Designing a minibinder against a DtxR family regulator from Tissierellia

The site on this DtxR family transcriptional regulator from Tissierellia posed a problem of mixed chemistry. Its largely helical surface placed leucines among lysines and glutamates, so a binder had to cover nonpolar groups while accommodating charges of both signs.

The target sequence was: MSKSESQEMYLKTILLLRLGNQTSRSVDVANELGYSKASVSRAVSLLKGEKLIEVVEGGEIVFTNKGKEKALSVLERYKVLVKILKKLGLDDEEADEEACKLEHVIGDELYAKLKEFSEREDG

The starting minibinder, 67 residues long, was: MTFLERARELQARGASDDTVWRVLIEGMRFVGLDRLTEEEREEVRQIARKLNPENRRIIAFALGDDR

Here is the predicted structure of the unmutated complex.
Amino acid sequence: MSKSESQEMYLKTILLLRLGNQTSRSVDVANELGYSKASVSRAVSLLKGEKLIEVVEGGEIVFTNKGKEKALSVLERYKVLVKILKKLGLDDEEADEEACKLEHVIGDELYAKLKEFSEREDG
Amino acid sequence: MTFLERARELQARGASDDTVWRVLIEGMRFVGLDRLTEEEREEVRQIARKLNPENRRIIAFALGDDR
């Protein structure tokens, strides 16, 4: 997994924790991903250095506007992929699992074509 | 046409919540979340009120209205 793909995974995880009214501390991220605290601590430090997140009093992770925009981009990609995979016959759980794998690796050009395809109303 | 005009037109035509949601997210990201005016933010809120709960929560997060 490339550095960019890893960052996207962490940003989406933090976003989903916040959307679920969960705490979003490093330990919460580690629990969600099944990763060591050391690995997550390093990832959080890198995201801070790129000004995508901040850590506030009490250890809560919050997004900068730049980080929000990036996390939302990943989520948009995920939702497009889920829609297409369901059209192809996957059930909810299968579509979620496969979209999570694909969202980080497909290129911008392929994604743009998939998005156009998902917006068509063809039988 | 602005992204808000497009979103309203799609919603009036009965486009899916996901389609309206995507137009809002793409538009807000294109303008930049820190550059949206208060008028634009309120208009986004009005459009989002008709979306399903999941998509509405995501819009609230984008606007900083979450929690």
């Amino acid at each position: 997994m490339s550095k960019s793909e890893s960052q996207e995974m962490y940003l989406k995880t933090i976003l989903l924790l916040r959307l679920g009214n969960q705490t979003s501390r490093s330990v919460d991220v580690a629990n969600e991903l099944g990763y060591s605290k050391a690995s997550v601590s390093r990832a959080v430090s890198l995201l801070k250095g790129e000004k995508l997140i901040e850590v506030v009093e009490g250890g809560e992770i919050v997004f900068t506007n730049k980080g929000k925009e990036k996390a939302l981009s990943v989520l948009e990609r995920y939702k497009v992929l889920v829609k297409i995979l369901k059209k192809l016959g996957l059930d909810d759980e299968e579509a979620d699992e496969e979209a999570c794998k694909l969202e980080h690796v497909i290129g911008d050009e392929l994604y743009a074509k998939l998005k156009e395809f998902s917006e068509r109303e063809d039988g | 046409m602005t992204f808000l005009e497009r979103a309203r037109e799609l919603q009036a035509r009965g486009a899916s919540d996901d389609t309206v949601w995507r137009v809002l997210i793409e538009g807000m990201r294109f303008v930049g979340l820190d550059r949206l005016t208060e008028e634009e933010r309120e208009e986004v809120r009005q459009i989002a009120r008709k979306l399903n709960p999941e998509n509405r929560r995501i819009i609230a997060f984008a606007l900083g209205d979450d929690r």

Every structure described here, and every gain, loss or lack of change, was computed rather than measured. A script chose the binder substitutions, and each variant was compared with the parent sequence, meaning the best design up to that point.

The first variant was D18→N/E54→G/F61→Y. In binder helix 2, D18 had formed a salt bridge with target K79. In helix 4, E54 had grazed that lysine, while F61 lay against target L15, L19, F63, K68 and L72. The predicted effect was negative. N18 held K79 by a hydrogen bond, and Y61 left L72 and hydrogen-bonded to target R18. Elsewhere, binder R29 lost its hydrogen bond to target S73. Weaker charge pairing or a hydroxyl near a nonpolar patch could have been responsible.

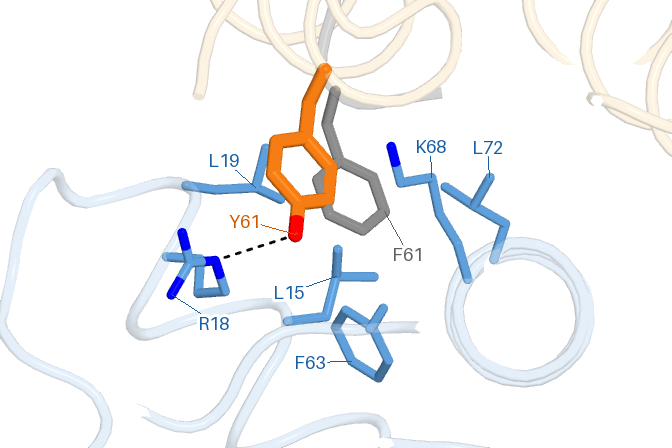
F61→Y is shown with target L15, R18, L19, F63, K68 and L72, with the old side chain gray, the new one orange and target residues blue. In every panel, a dashed line is a polar contact in that particular model; the description keeps to bonds found in a majority of the models.

E54→W/F61→A changed the same lightly engaged glutamate and well-packed phenylalanine. This variant came out far behind in the prediction. W54 reached target L19, but A61 kept only the backbone hydrogen bond to target K68. Alanine cannot fill the space of an aromatic ring, so lost packing was the likeliest cause.

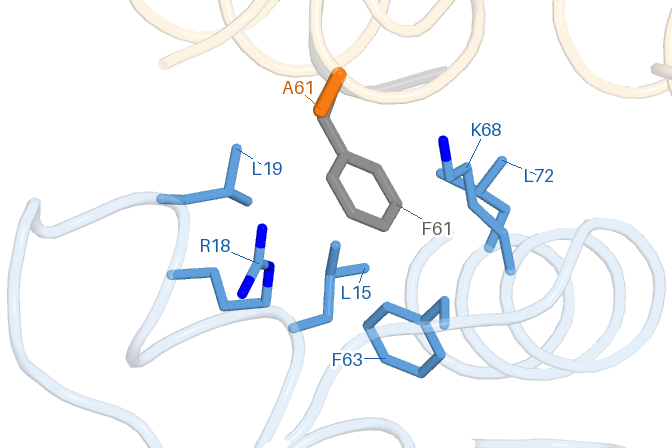
F61→A is shown among target L15, R18, L19, F63, K68 and L72.

In E26→A/R67→S, the original glutamate had paired with target K115 while lying close to the like-charged target E76. The terminal arginine had only brushed target N21. The variant was predicted to bind worse. A26 scarcely reached K115, and S67 had no lasting contact, suggesting that the salt bridge had been worth more than any repulsion from E76.

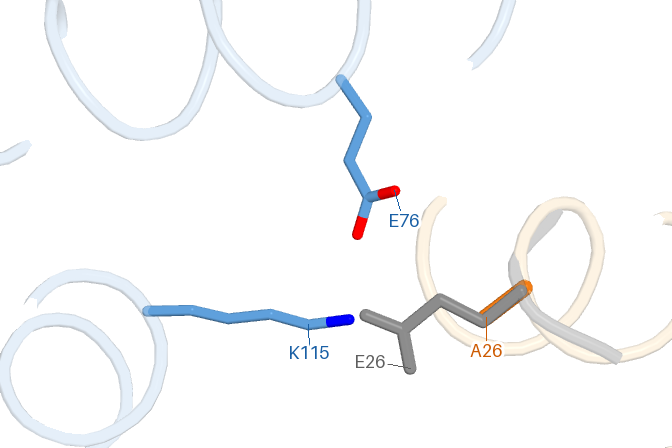
E26→A appears beside target E76 and K115.

L33→V/E54→D altered a loop leucine that had rested on target N65, K68 and E69, with its backbone hydrogen-bonded to E69, along with the glutamate near target K79. The predicted effect was strongly negative. The binder could not be placed reliably, so no new contacts could be read. Shorter, beta-branched valine may have fitted the loop's position poorly.

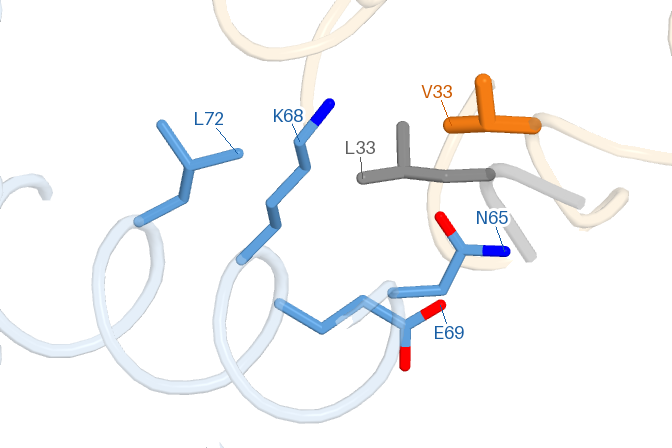
L33→V is drawn with target N65, K68, E69 and L72.

Next came R29→S/A62→R. Binder R29 had hydrogen-bonded to target S73 and the backbone of target E69, and formed a salt bridge with target E76. A62 had lightly touched target K68 and L72. This variant was predicted to bind much worse, and its position on the target was uncertain. Serine probably could not span the arginine's partners, although a bulky residue at 62 might also have crowded the interface.

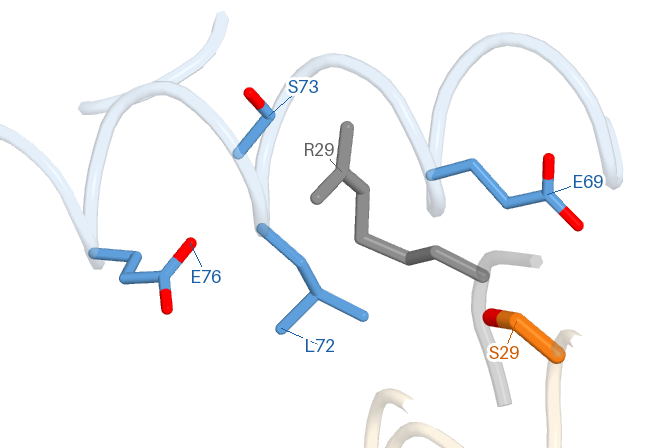
R29→S is shown facing target E69, L72, S73 and E76.

E54→R/D66→M replaced the glutamate that skimmed target K79 and a loop aspartate that paired with target R18. It came out behind in the prediction. R54 barely reached target L16, M66 made only slight contact with R18, and binder R67 now lay near that same arginine. The added net positive charge may have been unhelpful, but the substitutions could not be judged separately.

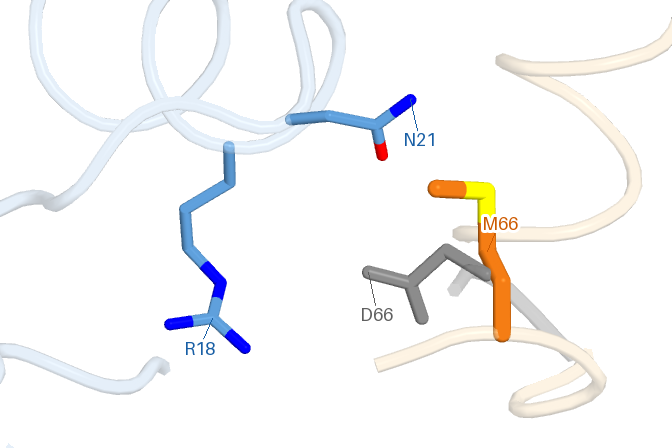
D66→M appears with target R18 and N21.

In V23→A/I58→V, the valine at 23 had made no stable target contact, while I58 had sat against target L19 and L75. The predicted effect was positive, and this variant became the parent sequence. V58 retained both leucine contacts, A23 stayed out of the interface, and binder R57 lost its hydrogen bond to the backbone of L19. These contacts did not explain the gain.

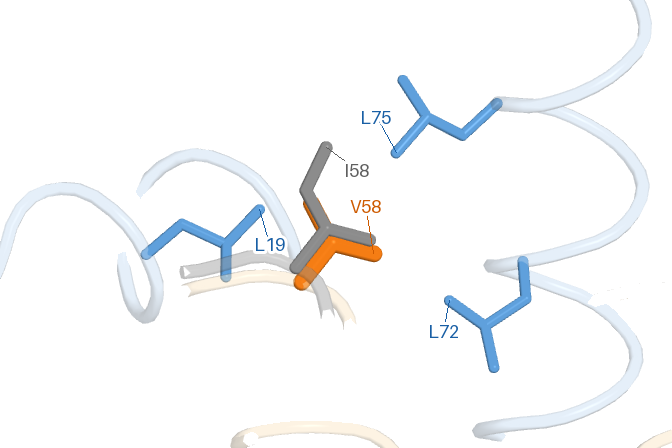
I58→V is shown against target L19, L72 and L75.

R29→N/L33→S changed the arginine spanning target E69, L72, S73 and E76, and the leucine lying on target N65, K68 and E69. The prediction put it far behind the new parent, with no dependable arrangement of the complex. Both replacements were small and polar, and probably lacked the reach and packing surface of the originals.

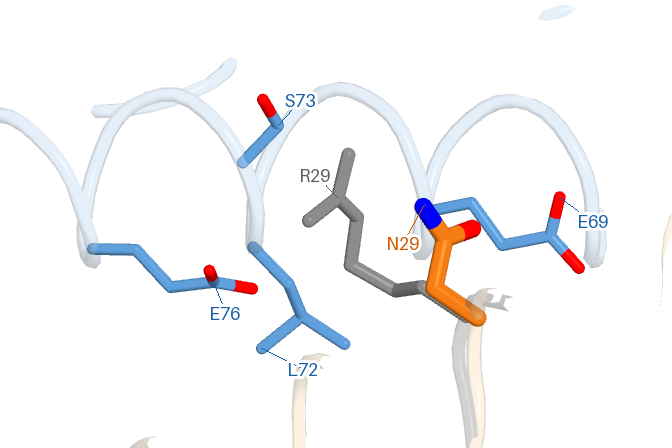
R29→N, overlaid on the earlier design's pose, is shown with target E69, L72, S73 and E76.

S16→D/R22→T/D34→E followed. In the parent, S16 had hydrogen-bonded to target D122, and D34 to target N65. R22 had lain against target V80 and K115 and paired with target E119. The predicted effect was about neutral, and the parent was retained. T22 contacted target E76 and K115, while E34 only grazed the surface. New salt bridges joined D16 to target K83 and binder R6 to E119, perhaps offsetting the loss of R22.

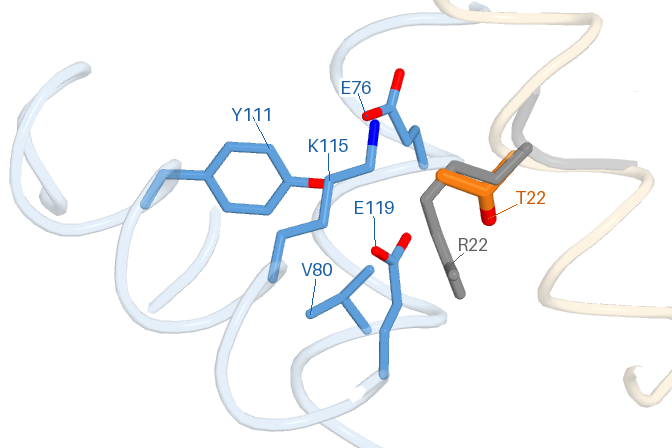
R22→T is drawn with target E76, V80, Y111, K115 and E119.

In E26→L/V58→H/R67→K, the glutamate had paired with target K115, the valine had contacted target L19 and L75, and the arginine had paired with target E60 near target R18. Predicted binding was much worse. Both salt bridges disappeared, L26 lay against target E76, and H58 occupied the valine's place. Binder R29 also lost its bonds to E76 and the target E69 backbone. Disrupted charge pairing and a polar ring against leucines could both have contributed.

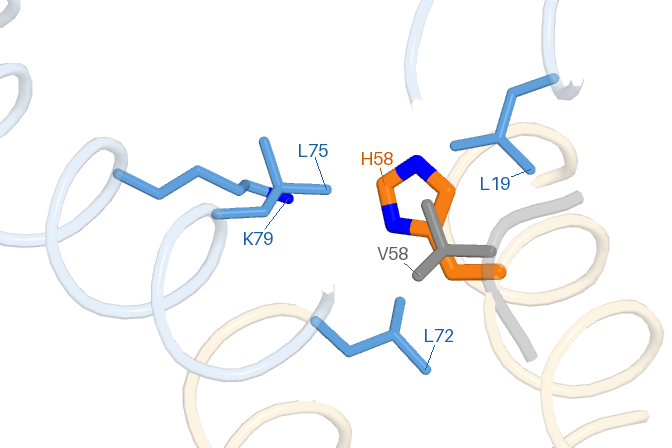
V58→H appears among target L19, L72, L75 and K79.

T19→R/E40→Q/D66→E replaced a threonine hydrogen-bonded to target D122, a helix 3 glutamate with no stable target contact, and the aspartate paired with target R18. It came out ahead in the prediction, and all three substitutions entered the parent sequence. Binder R19 lay against target E119 and hydrogen-bonded to its backbone, while Q40 and E66 made no persistent contact. Binder R57 gained a hydrogen bond to the target R18 backbone and contact with target L19, although F61 lost contact with target L72. The new backbone bonds may have helped, and the salt bridge from position 66 appeared dispensable here.

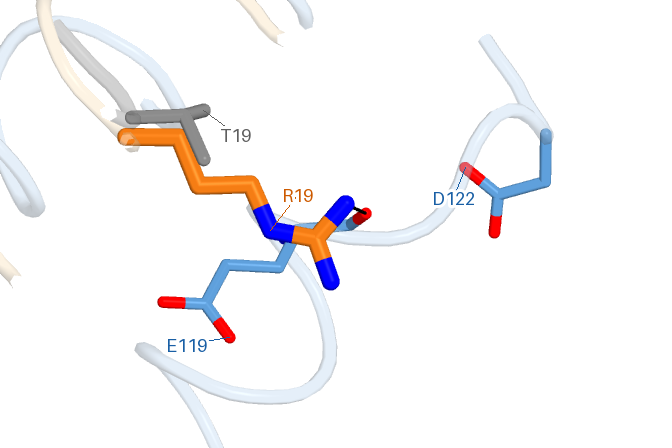
T19→R is shown with target E119 and D122.

R22→K/R29→Y/V58→M altered the arginines paired with target E119 and E76, respectively, and the valine on target L19 and L75. The predicted effect was strongly negative, and no reliable binding geometry emerged. A rigid, neutral tyrosine seemed unlikely to reproduce the bonds of R29, though the other substitutions might have shared the blame.

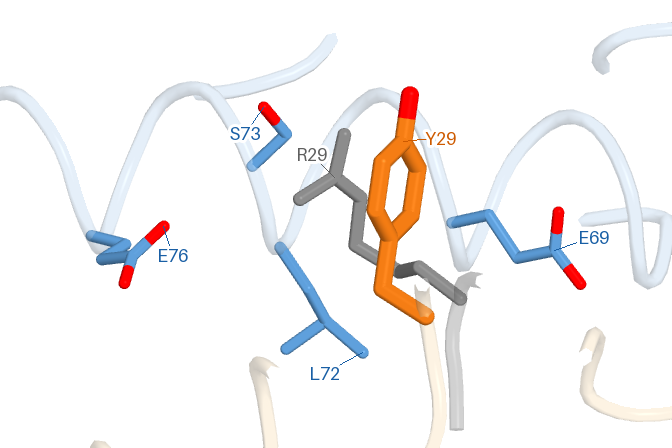
R29→Y is drawn beside target E69, L72, S73 and E76.

In D18→N/I25→V, the aspartate had paired with target K79 and the isoleucine had covered target L72. This variant was predicted to bind much worse. Both new residues barely reached those partners, and binder R57 lost its bond to the target R18 backbone. Removing a charge and a methyl group, seemingly modest changes, may have loosened helix 2 at separate points.

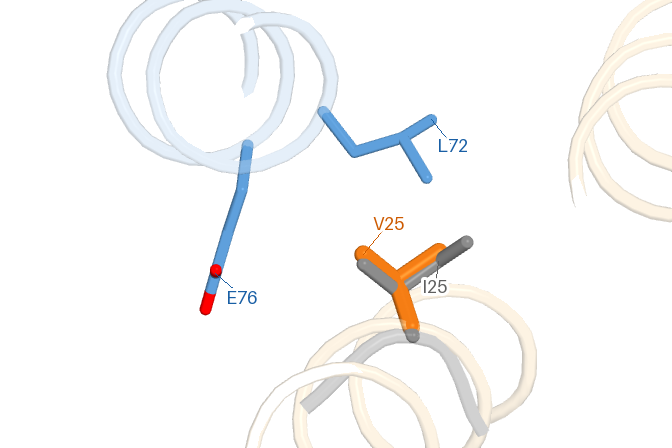
I25→V appears next to target L72 and E76.

R22→W/L33→Y/D34→L changed the arginine paired with target E119, the leucine on target N65, K68 and E69, and an aspartate that now only brushed N65. It fell far behind in the prediction, leaving the binder without a trustworthy placement. The aromatic side chains may have been too bulky for these positions.

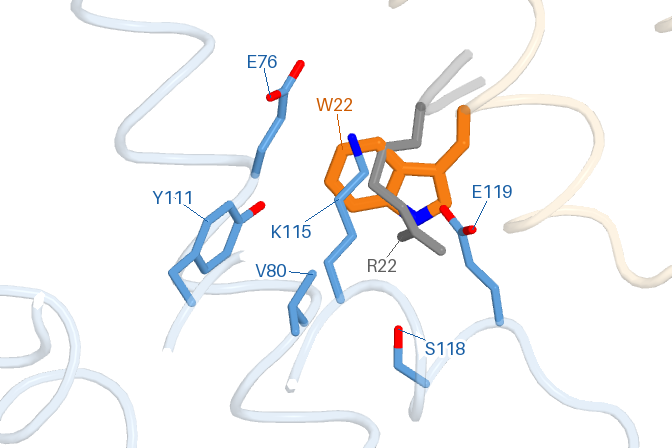
R22→W is shown with target E76, V80, Y111, K115, S118 and E119.

D18→W/R29→K replaced the partner of target K79 and the arginine that linked target E69, S73 and E76. The predicted effect was large and negative. W18 spread over target K79, V80 and K83 but could form no salt bridge. K29 kept the pairing with E76 while losing the arginine's hydrogen bonds and packing. This suggested that charge alone was insufficient at 29, although the loss of D18 was another plausible cause.

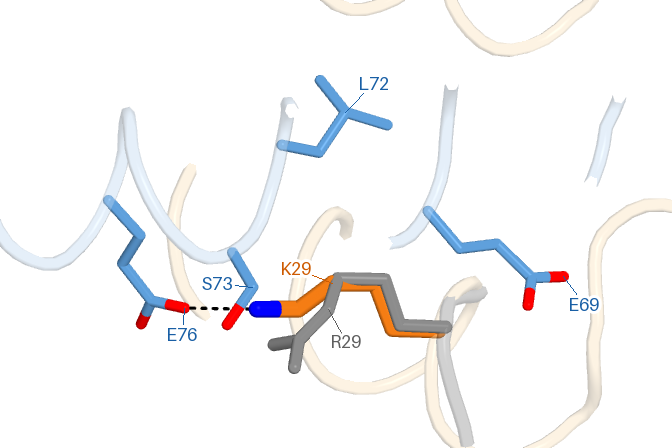
R29→K is shown opposite target E69, L72, S73 and E76.

R57→F/F61→L/A62→Y fell within helix 4. R57 had contacted target L19 and the target R18 backbone, F61 had nestled against target L15, L19, F63 and K68, and A62 had skimmed target K68 and L72. The variant was predicted to bind far worse, and its contacts could not be assigned with confidence. A lost hydrogen bond, reduced packing at 61 and crowding at 62 were all possible reasons.

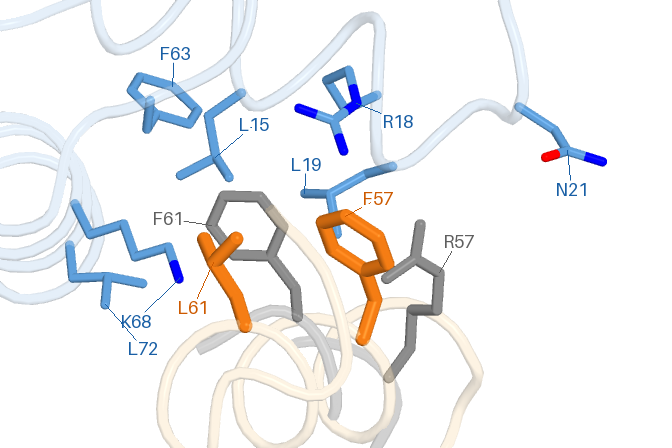
F61→L and R57→F appear with target L15, R18, L19, N21, F63, K68 and L72.

R29→L/F61→W/A62→D changed the arginine bonded to target E69, S73 and E76, the phenylalanine in the patch around target L15, and the alanine beside target K68 and L72. The prediction placed it far behind, with no convincing model of the complex. Leucine cannot make arginine's side-chain bonds, and the larger ring and added carboxylate may also have fitted poorly.

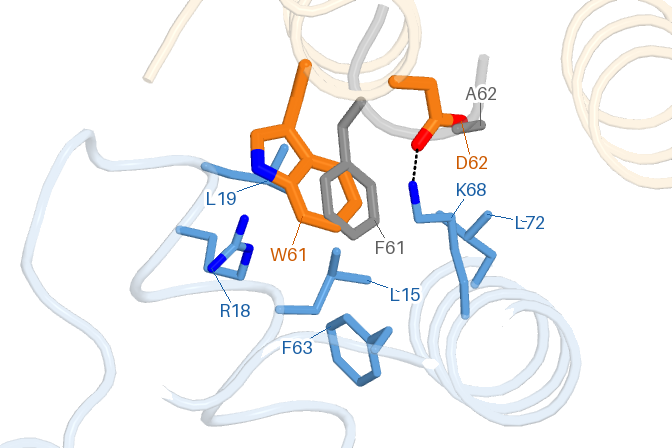
F61→W and A62→D are drawn with target L15, R18, L19, F63, K68 and L72.

The best design overall carried T19→R/V23→A/E40→Q/I58→V/D66→E. It had a confidently modelled interface and was predicted to bind far better than the starting design.

Its sequence was: MTFLERARELQARGASDDRVWRALIEGMRFVGLDRLTEEQREEVRQIARKLNPENRRVIAFALGDER

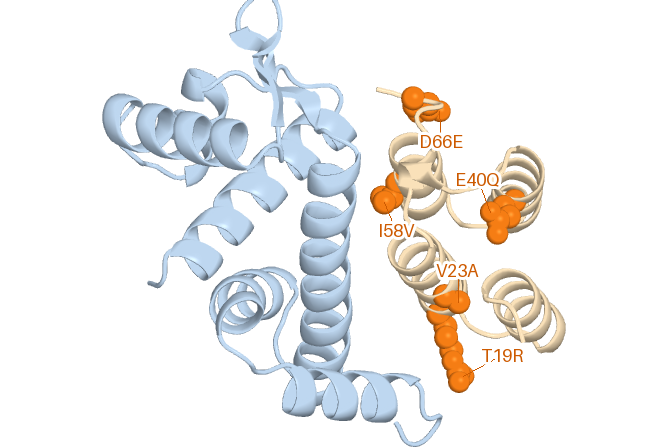
The whole final complex shows the target in pale blue and the binder in pale orange, with side chains that differ from the start as orange spheres.

The predictions favored a binder whose helix 2 matched the target's charges: D18 with target K79, E26 with target K115, and R29 with target E76 and its neighbors E69 and S73. Binder R19 and R22 both engaged target E119, although threonine at 22 was tolerated when other salt bridges formed. Nonpolar packing came from I25 on target L72, L33 along target N65, K68 and E69, V58 on target L19 and L75, and F61 against target L15, L19 and F63. Binder W21 and N55 also made contact but were never varied.

The predictions also favored keeping R57 near the target R18 backbone and a small residue at 62. They disfavored variants that replaced R29, L33 or F61, even with similar side chains, removed the acids at 18 or 26, shortened I25, or put histidine or methionine at 58. Because the substitutions always came in groups, each of these single-position preferences remained an inference.